Target, a PilZ domain-containing protein from Acidobacteriota: MDRRKEYRLDIELSVRIWGVDRNARPFAELVRATSVSDSGAVLLDVHSKLHAGEVLDVQHEARKAQFRVVWTRPGEMGIQALPREAPIFAVGMPKTFEMAGTG

Starting nanobody: QVQLQESGGGLVQPGGSLRLSCAASGFTISTTDMRWYRQAPGEEREFVAFISKYDGFANYADSVKGRFTISRDNGKNTLYLQMNSLKPEDTAVYFCVAQLSSLGPSWGQGTQVTVSS

Computed backbone of the complex, before any changes:
Amino acid sequence: MDRRKEYRLDIELSVRIWGVDRNARPFAELVRATSVSDSGAVLLDVHSKLHAGEVLDVQHEARKAQFRVVWTRPGEMGIQALPREAPIFAVGMPKTFEMAGTG
Amino acid sequence: QVQLQESGGGLVQPGGSLRLSCAASGFTISTTDMRWYRQAPGEEREFVAFISKYDGFANYADSVKGRFTISRDNGKNTLYLQMNSLKPEDTAVYFCVAQLSSLGPSWGQGTQVTVSS
């Protein structure tokens, strides 16, 4: 599979997010992530108020990484992993995508 | 005891420059996510800049990209914000914020920056 292009999965994952909001106050909440890729996601039902450019921590299962906010809209935000972060959404994605074709 | 002391604010003409400092004690800046926020009168606080504890990667609010630079001096345990090409809309109290993982954020008392002709 060509990994030079990022693919996005239209699935929903539960993720924990935390950091400092736009009023310099701590926040932590459990939200849903969708449209996930190795480096990005859309967060849904987000109550914390952040601005584009802010950085937050995101945890999926046992893995965490830092992401920047790319865009916001009411209850939603697009996020992108900082450049050196290892993917946190890709673990458990089956290489068996190719295996499903063995039948 | 975590303490943050901002300094370096003042009155400056449009187009001018200032460098803000944030002296930290009680923790090590080089291993802490650090941020600058600002607050103009009657407004909510606004994110300005971030520097990562892992590798020093910096990220900025769109309104300051290309004009402001966040940096740190690990030997002095001090965070900086270099502000160039200042505009009247940059007038605000600027706050240094330390995100400590187990204690939540700590923040300083702020330093006033006023950009006026």
């Amino acid at each position: 599979m060509d990994r030079r292009k990022e693919y996005r999965l239209d699935i929903e994952l539960s993720v924990r997010i935390w950091g400092v909001d736009r009023n310099a106050r701590p926040f932590a909440e459990l939200v849903r992530a969708t449209s996930v890729s190795d480096s990005g996601a859309v967060l849904l039902d987000v109550h914390s108020k952040l601005h584009a450019g802010e950085v937050l921590d995101v945890q999926h299962e046992a893995r965490k990484a830092q992401f920047r906010v790319v865009w916001t809209r009411p209850g939603e935000m697009g996020i992108q992993a900082l450049p050196r972060e290892a993917p946190i959404f890709a673990v458990g994605m089956p290489k068996t995508f190719e295996m499903a074709g063995t039948g | 005891q975590v303490q943050l002391q901002e300094s370096g604010g003042g009155l400056v003409q449009p187009g001018g420059s200032l460098r803000l400092s944030c002296a930290a004690s009680g923790f090590t800046i080089s291993t802490t996510d650090m941020r600058w926020y600002r607050q103009a009168p009657g407004e909510e606080r606004e994110f300005v800049a971030f520097i990562s504890k892992y590798d020093g990667f910096a990220n900025y609010a769109d309104s300051v990209k290309g004009r402001f630079t966040i940096s740190r001096d690990n030997g002095k345990n001090t965070l900086y914000l270099q502000m160039n090409s200042l505009k009247p809309e940059d007038t605000a109290v600027y706050f240094c914020v330390a995100q400590l993982s187990s204690l939540g954020p700590s923040w300083g008392q702020g330093t006033q920056v006023t950009v006026s002709s």

The site is mostly β-strand. The binder's CDR2 lies over target Gly53, Val55, Gln66 and Leu82, while CDR1 reaches target Val20, Val55 and Gln66. CDR3 and the framework meet the target stretch from Val20 to Pro26. Numbering is sequential along each chain, and residues are the binder's unless marked as the target's. All structures and effects come from computation, not measurement.

Judged against the starting design, changing Ser52 to Phe, Asp55 to Gln and Pro105 to Trp greatly diminishes predicted binding. Ser52 originally hydrogen-bonds to target Gln66, Asp55 grazes target Arg84, and Pro105 rests on target Val20, Arg25 and Pro26. The mutant cannot be placed reliably. Either large ring might crowd the interface.

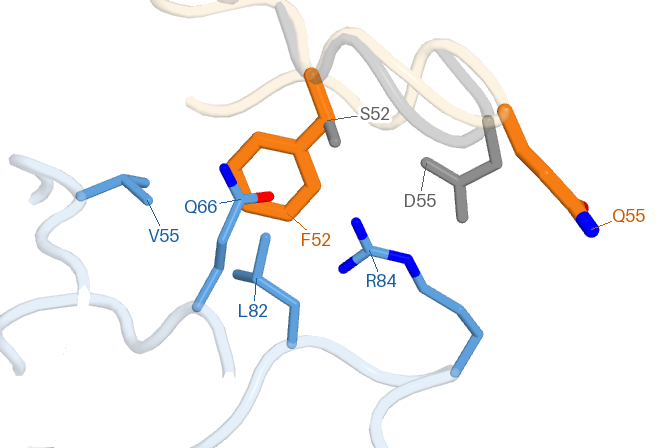
Ser52 to Phe and Asp55 to Gln near target Gln66 and Arg84, with old side chains gray, new ones orange and target residues blue. Each close-up shows one of several predicted models, with close polar atoms joined by dashes; a bond that most other predictions lack is treated as absent in the text.

With Arg35 to Lys, Phe50 to Tyr and Tyr54 to His, modelled binding worsens sharply. Arg35 hydrogen-bonds to the backbone of target Val55, while Phe50 and Tyr54 lie against target Val55 and Gln66, respectively. No dependable complex emerges, perhaps because the shorter lysine misses that backbone.

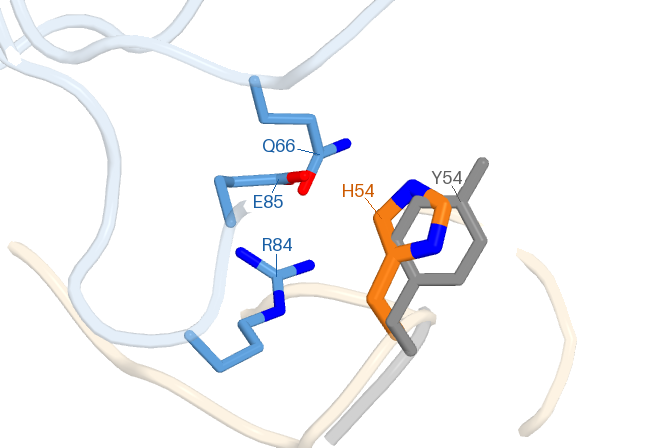
Tyr54 to His near target Gln66, Arg84 and Glu85.

Phe50 to Ala with Asp55 to Gln yields a mutant expected to grip far less firmly than the current lead. Its placement is uncertain, but a methyl group probably cannot cover target Val55 as the ring does.

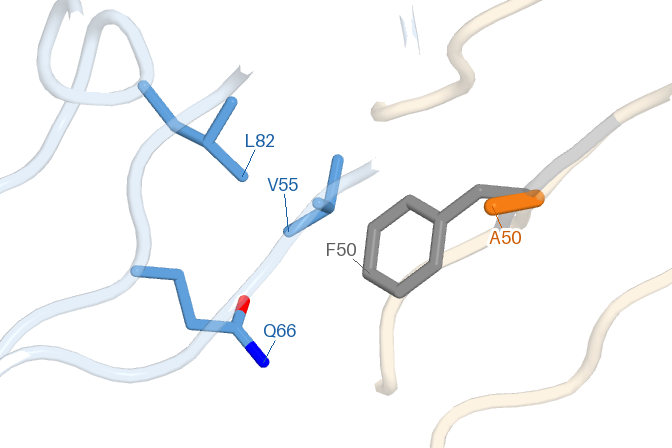
Phe50 to Ala near target Val55, Gln66 and Leu82.

For Asn59 to Tyr, predicted affinity falls far below the current lead's. Asn59 hydrogen-bonds to the backbone of target Gly53 and touches target Arg68. The mutant has no clear binding mode, suggesting that a bulky phenol cannot replace this compact amide.

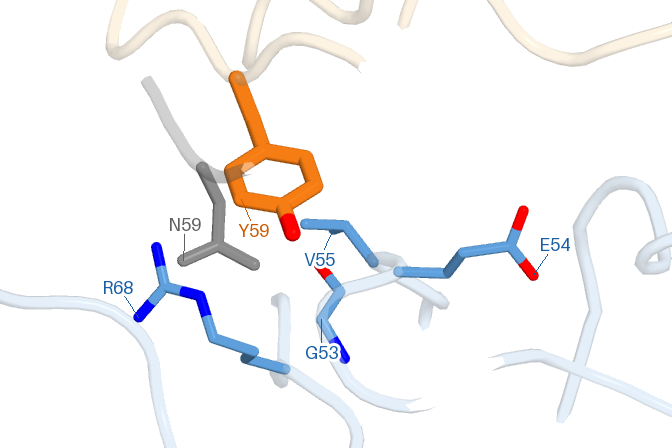
Asn59 to Tyr near target Gly53 and Arg68.

Against the current lead, Phe50 to Pro with Asp55 to Gln confers much weaker computed binding. The new contacts are unresolved. Proline removes the aromatic cover from target Val55 and may also distort the binder's strand.

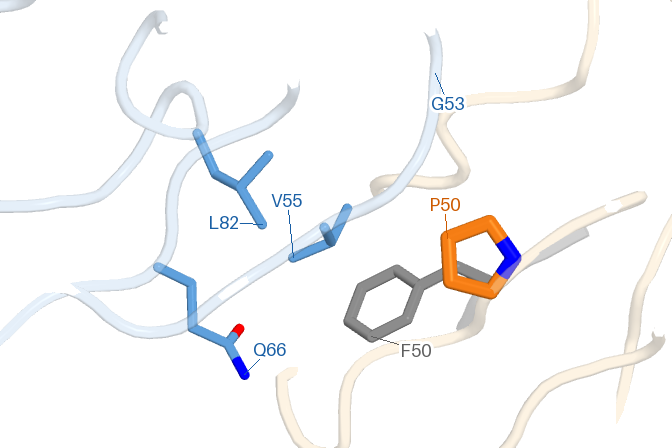
Phe50 to Pro near target Val55 and Gln66.

When Asp55 changes to Asn and Asn59 to Leu, predicted binding worsens greatly. No reliable geometry results. Leucine is close to asparagine in size but cannot donate its hydrogen bond to target Gly53, so polarity may matter, although the change at 55 could contribute.

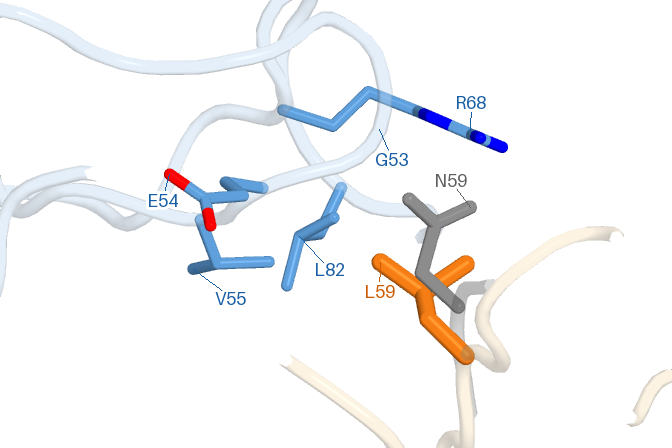
Asn59 to Leu near target Gly53, Val55 and Arg68.

Tyr54 to Phe with Asp55 to Glu yields a far looser modelled grip than the current lead's. The original residues touch target Gln66 and, faintly, target Arg84. The mutant's position is uncertain, and these contacts do not explain so large a loss.

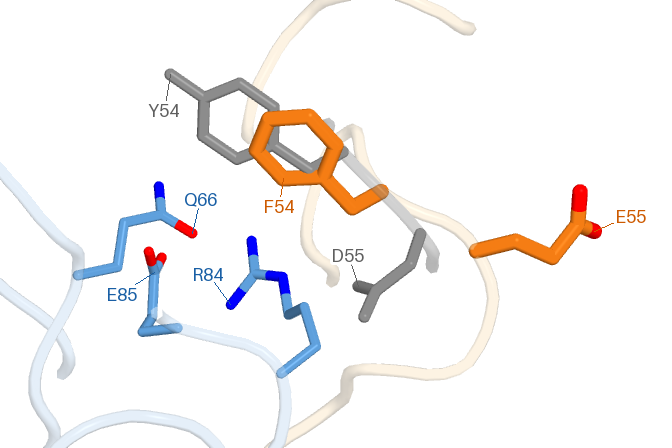
Tyr54 to Phe and Asp55 to Glu near target Gln66, Arg84 and Glu85.

For Ser52 to Asn, predicted affinity improves, and the mutant becomes the current lead. Both residues hydrogen-bond to target Gln66, so the contacts show no obvious cause. The longer amide may reach its partner with better geometry.

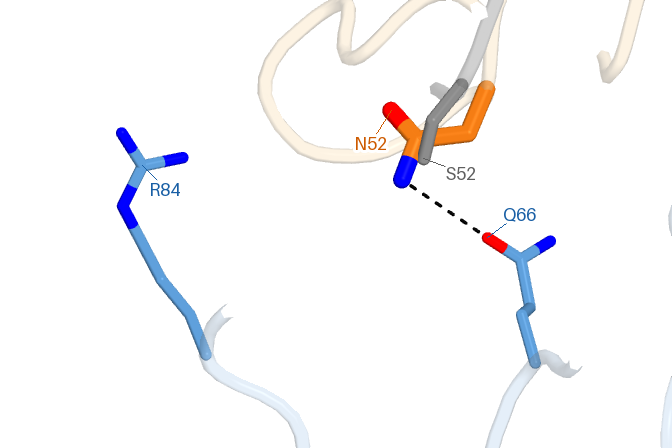
Ser52 to Asn near target Gln66 and Arg84.

Judged against that lead, Lys53 to Arg with Pro105 to Ile confers improved computed binding, and both changes carry forward. Lys53 has no stable partner, whereas Arg53 forms a salt bridge with target Asp57, despite the nearby positive charge of target Lys64. Ile105 keeps proline's contact with target Pro26 but leaves target Val20. Elsewhere, Ser102 gains target Trp18 and Leu103 gains target Phe27 and Ala28, while Tyr37 loses its hydrogen bond to target Glu54. The ion pair and the broader CDR3 packing may both help.

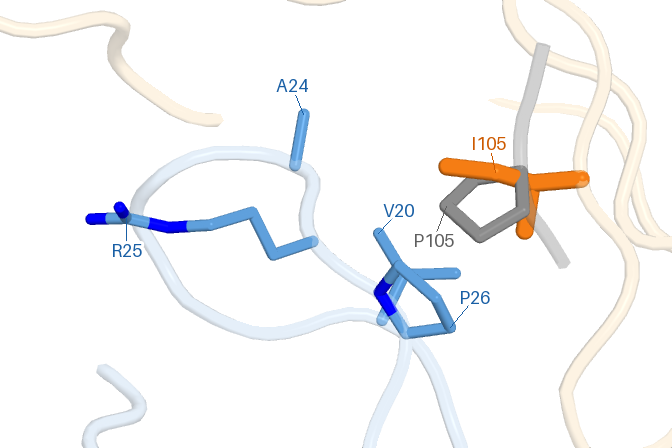
Pro105 to Ile near target Val20 and Pro26.

With Asp33 to Ser, Arg35 to Tyr and Ser102 to Leu, predicted binding worsens sharply. In the lead, Asp33 hydrogen-bonds to target Gln66, Arg35 engages target Val20 and Val55, and Ser102 meets target Trp18. No trustworthy complex is obtained. Disrupted CDR1 hydrogen bonds are one possible cause.

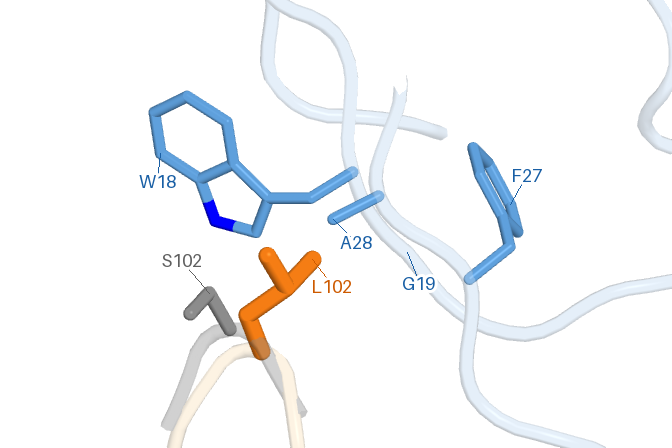
Ser102 to Leu near target Trp18, Phe27 and Ala28.

Arg53 to Leu yields a binder expected to hold far less firmly than the current lead. Its placement is unresolved, but uncharged leucine cannot keep the salt bridge to target Asp57. Positive charge here may also offset repulsion between that aspartate and the binder's Asp33.

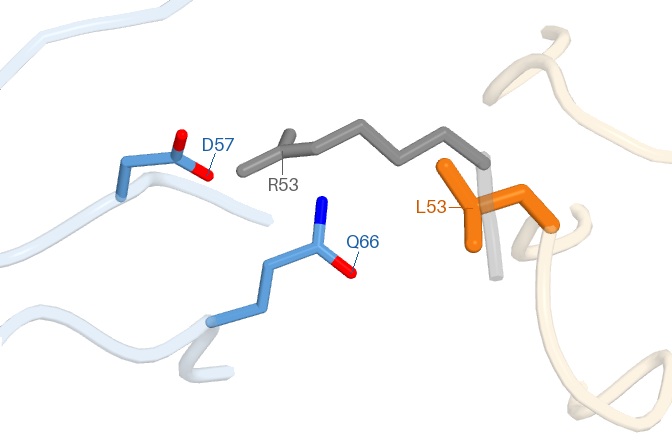
Arg53 to Leu near target Asp57 and Gln66.

For Arg35 to Asn with Tyr54 to Gln, computed affinity drops far below the current lead's. The original contacts with target Val20, Val55 and Gln66 give way to an uncertain arrangement. Every mutant lacking Arg35 fares badly, suggesting that its reach matters, though none changes it alone.

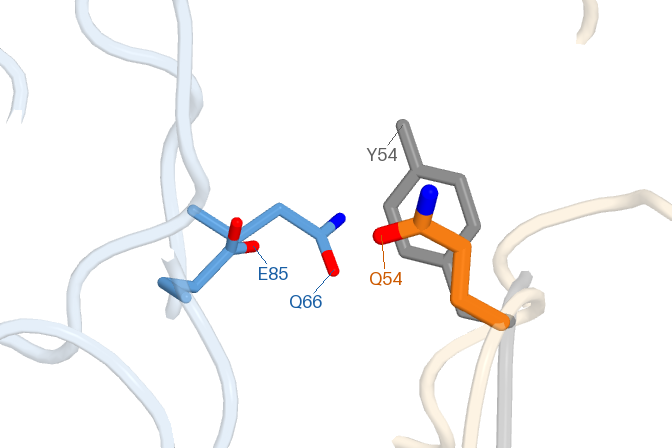
Tyr54 to Gln near target Gln66 and Glu85.

Relative to the current lead, Ile105 to Gly confers diminished predicted binding. Glycine only brushes target Pro26, and Leu103 leaves target Phe27 and Ala28. Gains elsewhere (Tyr37, Glu44 and Val97 with target Glu54, Arg22 and Val20, respectively) do not compensate. Isoleucine probably both supplies nonpolar surface and steadies CDR3.

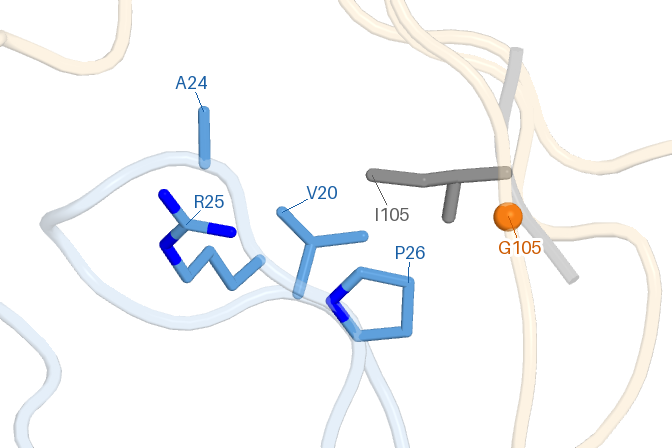
Ile105 to Gly near target Val20 and Pro26.

With Phe50 to Tyr, Tyr54 to Arg and Ser102 to Thr, modelled binding roughly holds, and the lead is unchanged. Tyr50 stays on target Val55 and adds a hydrogen bond to target Gln66. Arg54 trades that glutamine for a salt bridge with target Glu85, and Thr102 stays on target Trp18. The new polar bonds may merely repay the cost of shedding water.

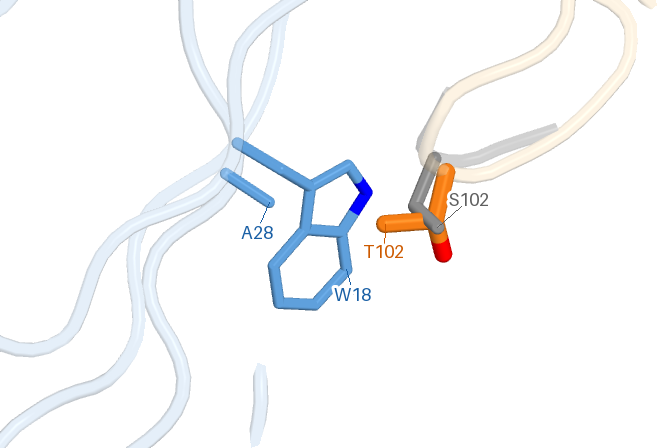
Ser102 to Thr near target Trp18 and Ala28.

Asn52 to Tyr with Asn59 to His yields a far weaker predicted grip than the current lead's. The amides that hydrogen-bond to target Gln66 and Gly53 are both removed, and no convincing complex forms. As in earlier mutants, rings may fit poorly at these positions.

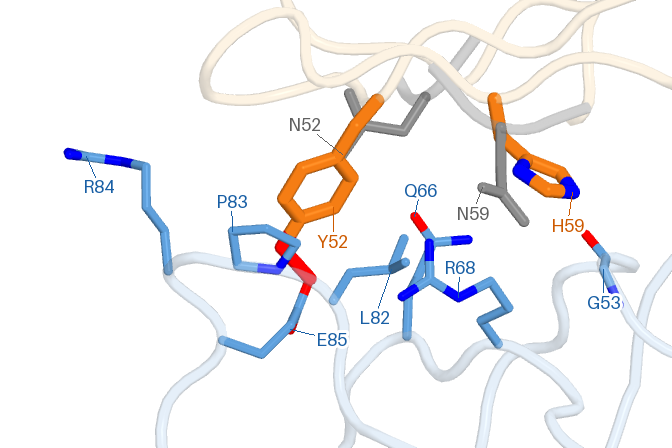
Asn52 to Tyr and Asn59 to His near target Gly53, Gln66 and Arg68.

For Phe57 to Tyr with Ser102 to Gln, computed affinity improves, giving a new lead. Residue 57 still lies against target Leu82 and Pro83, and residue 102 against target Trp18. The unchanged contacts leave the gain unexplained.

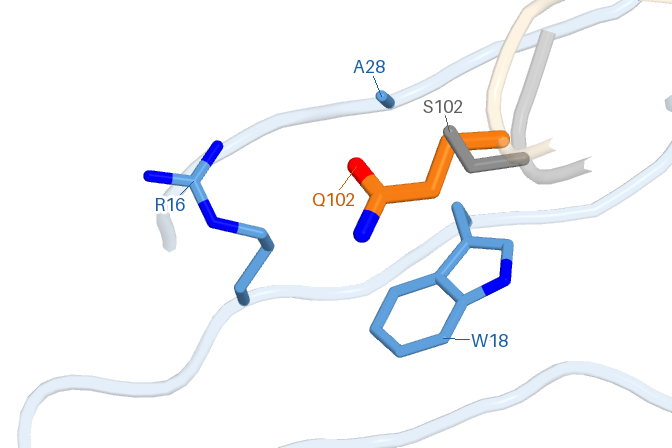
Ser102 to Gln near target Arg16, Trp18 and Ala28.

Judged against the current lead, Phe50 to His, Tyr54 to Ser and Gly56 to Asn confer improved predicted binding, and all are kept. His50 stays on target Val55, while Ser54 leaves target Gln66 and skims target Glu85. Where glycine has no steady partner, Asn56 hydrogen-bonds to the backbone of target Pro83 and touches target Arg84. Tyr57 shifts from target Pro83 onto target Val55 and Arg68, bonding to the backbone of target Gly53. Arg35 loses its backbone hydrogen bond, which thus appears dispensable here, and Phe47 leaves target Glu54. The rearranged CDR2 contacts may explain the gain, but no single change can be credited.

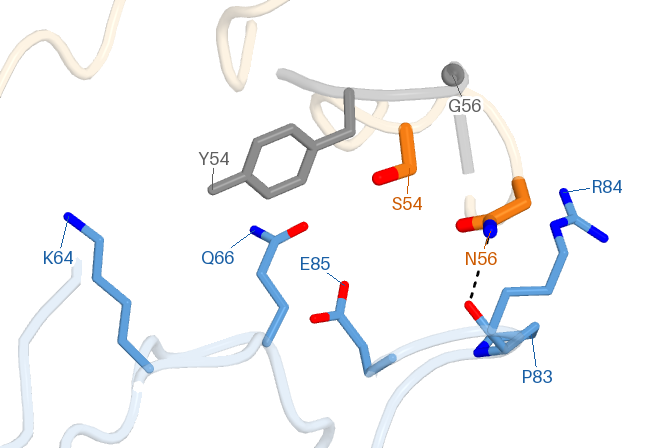
Tyr54 to Ser and Gly56 to Asn near target Gln66, Pro83, Arg84 and Glu85.

This mutant is the best overall, with a confidently modelled interface and far better predicted binding than the start: QVQLQESGGGLVQPGGSLRLSCAASGFTISTTDMRWYRQAPGEEREFVAHINRSDNYANYADSVKGRFTISRDNGKNTLYLQMNSLKPEDTAVYFCVAQLSQLGISWGQGTQVTVSS

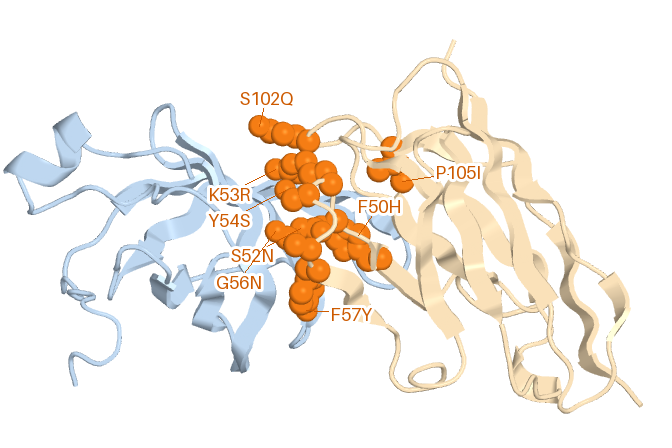
The final complex, with the target pale blue, the binder pale orange and side chains that differ from the start as orange spheres.

The predictions favor a CDR2 with compact amides: Asn52 for target Gln66, Asn59 for the backbone of target Gly53 and, less certainly, Asn56 for that of target Pro83. They also favor positive Arg53 opposite target Asp57, and aromatic rings at 50 and 57 over target Val55 and Leu82. In CDR3, nonpolar Leu103 and Ile105 cover target Pro26 to Ala28, while Gln102 meets target Trp18. Asp33 and Arg35 seem worth keeping, though that evidence comes from combined changes, and position 54 can accept serine or arginine in suitable company. The predictions argue against leucine at 53, glycine at 105 and tyrosine at 59. More tentatively, they disfavor other replacements of Asn59, rings at 52, alanine or proline at 50, and changes to Asp55, which is never varied alone.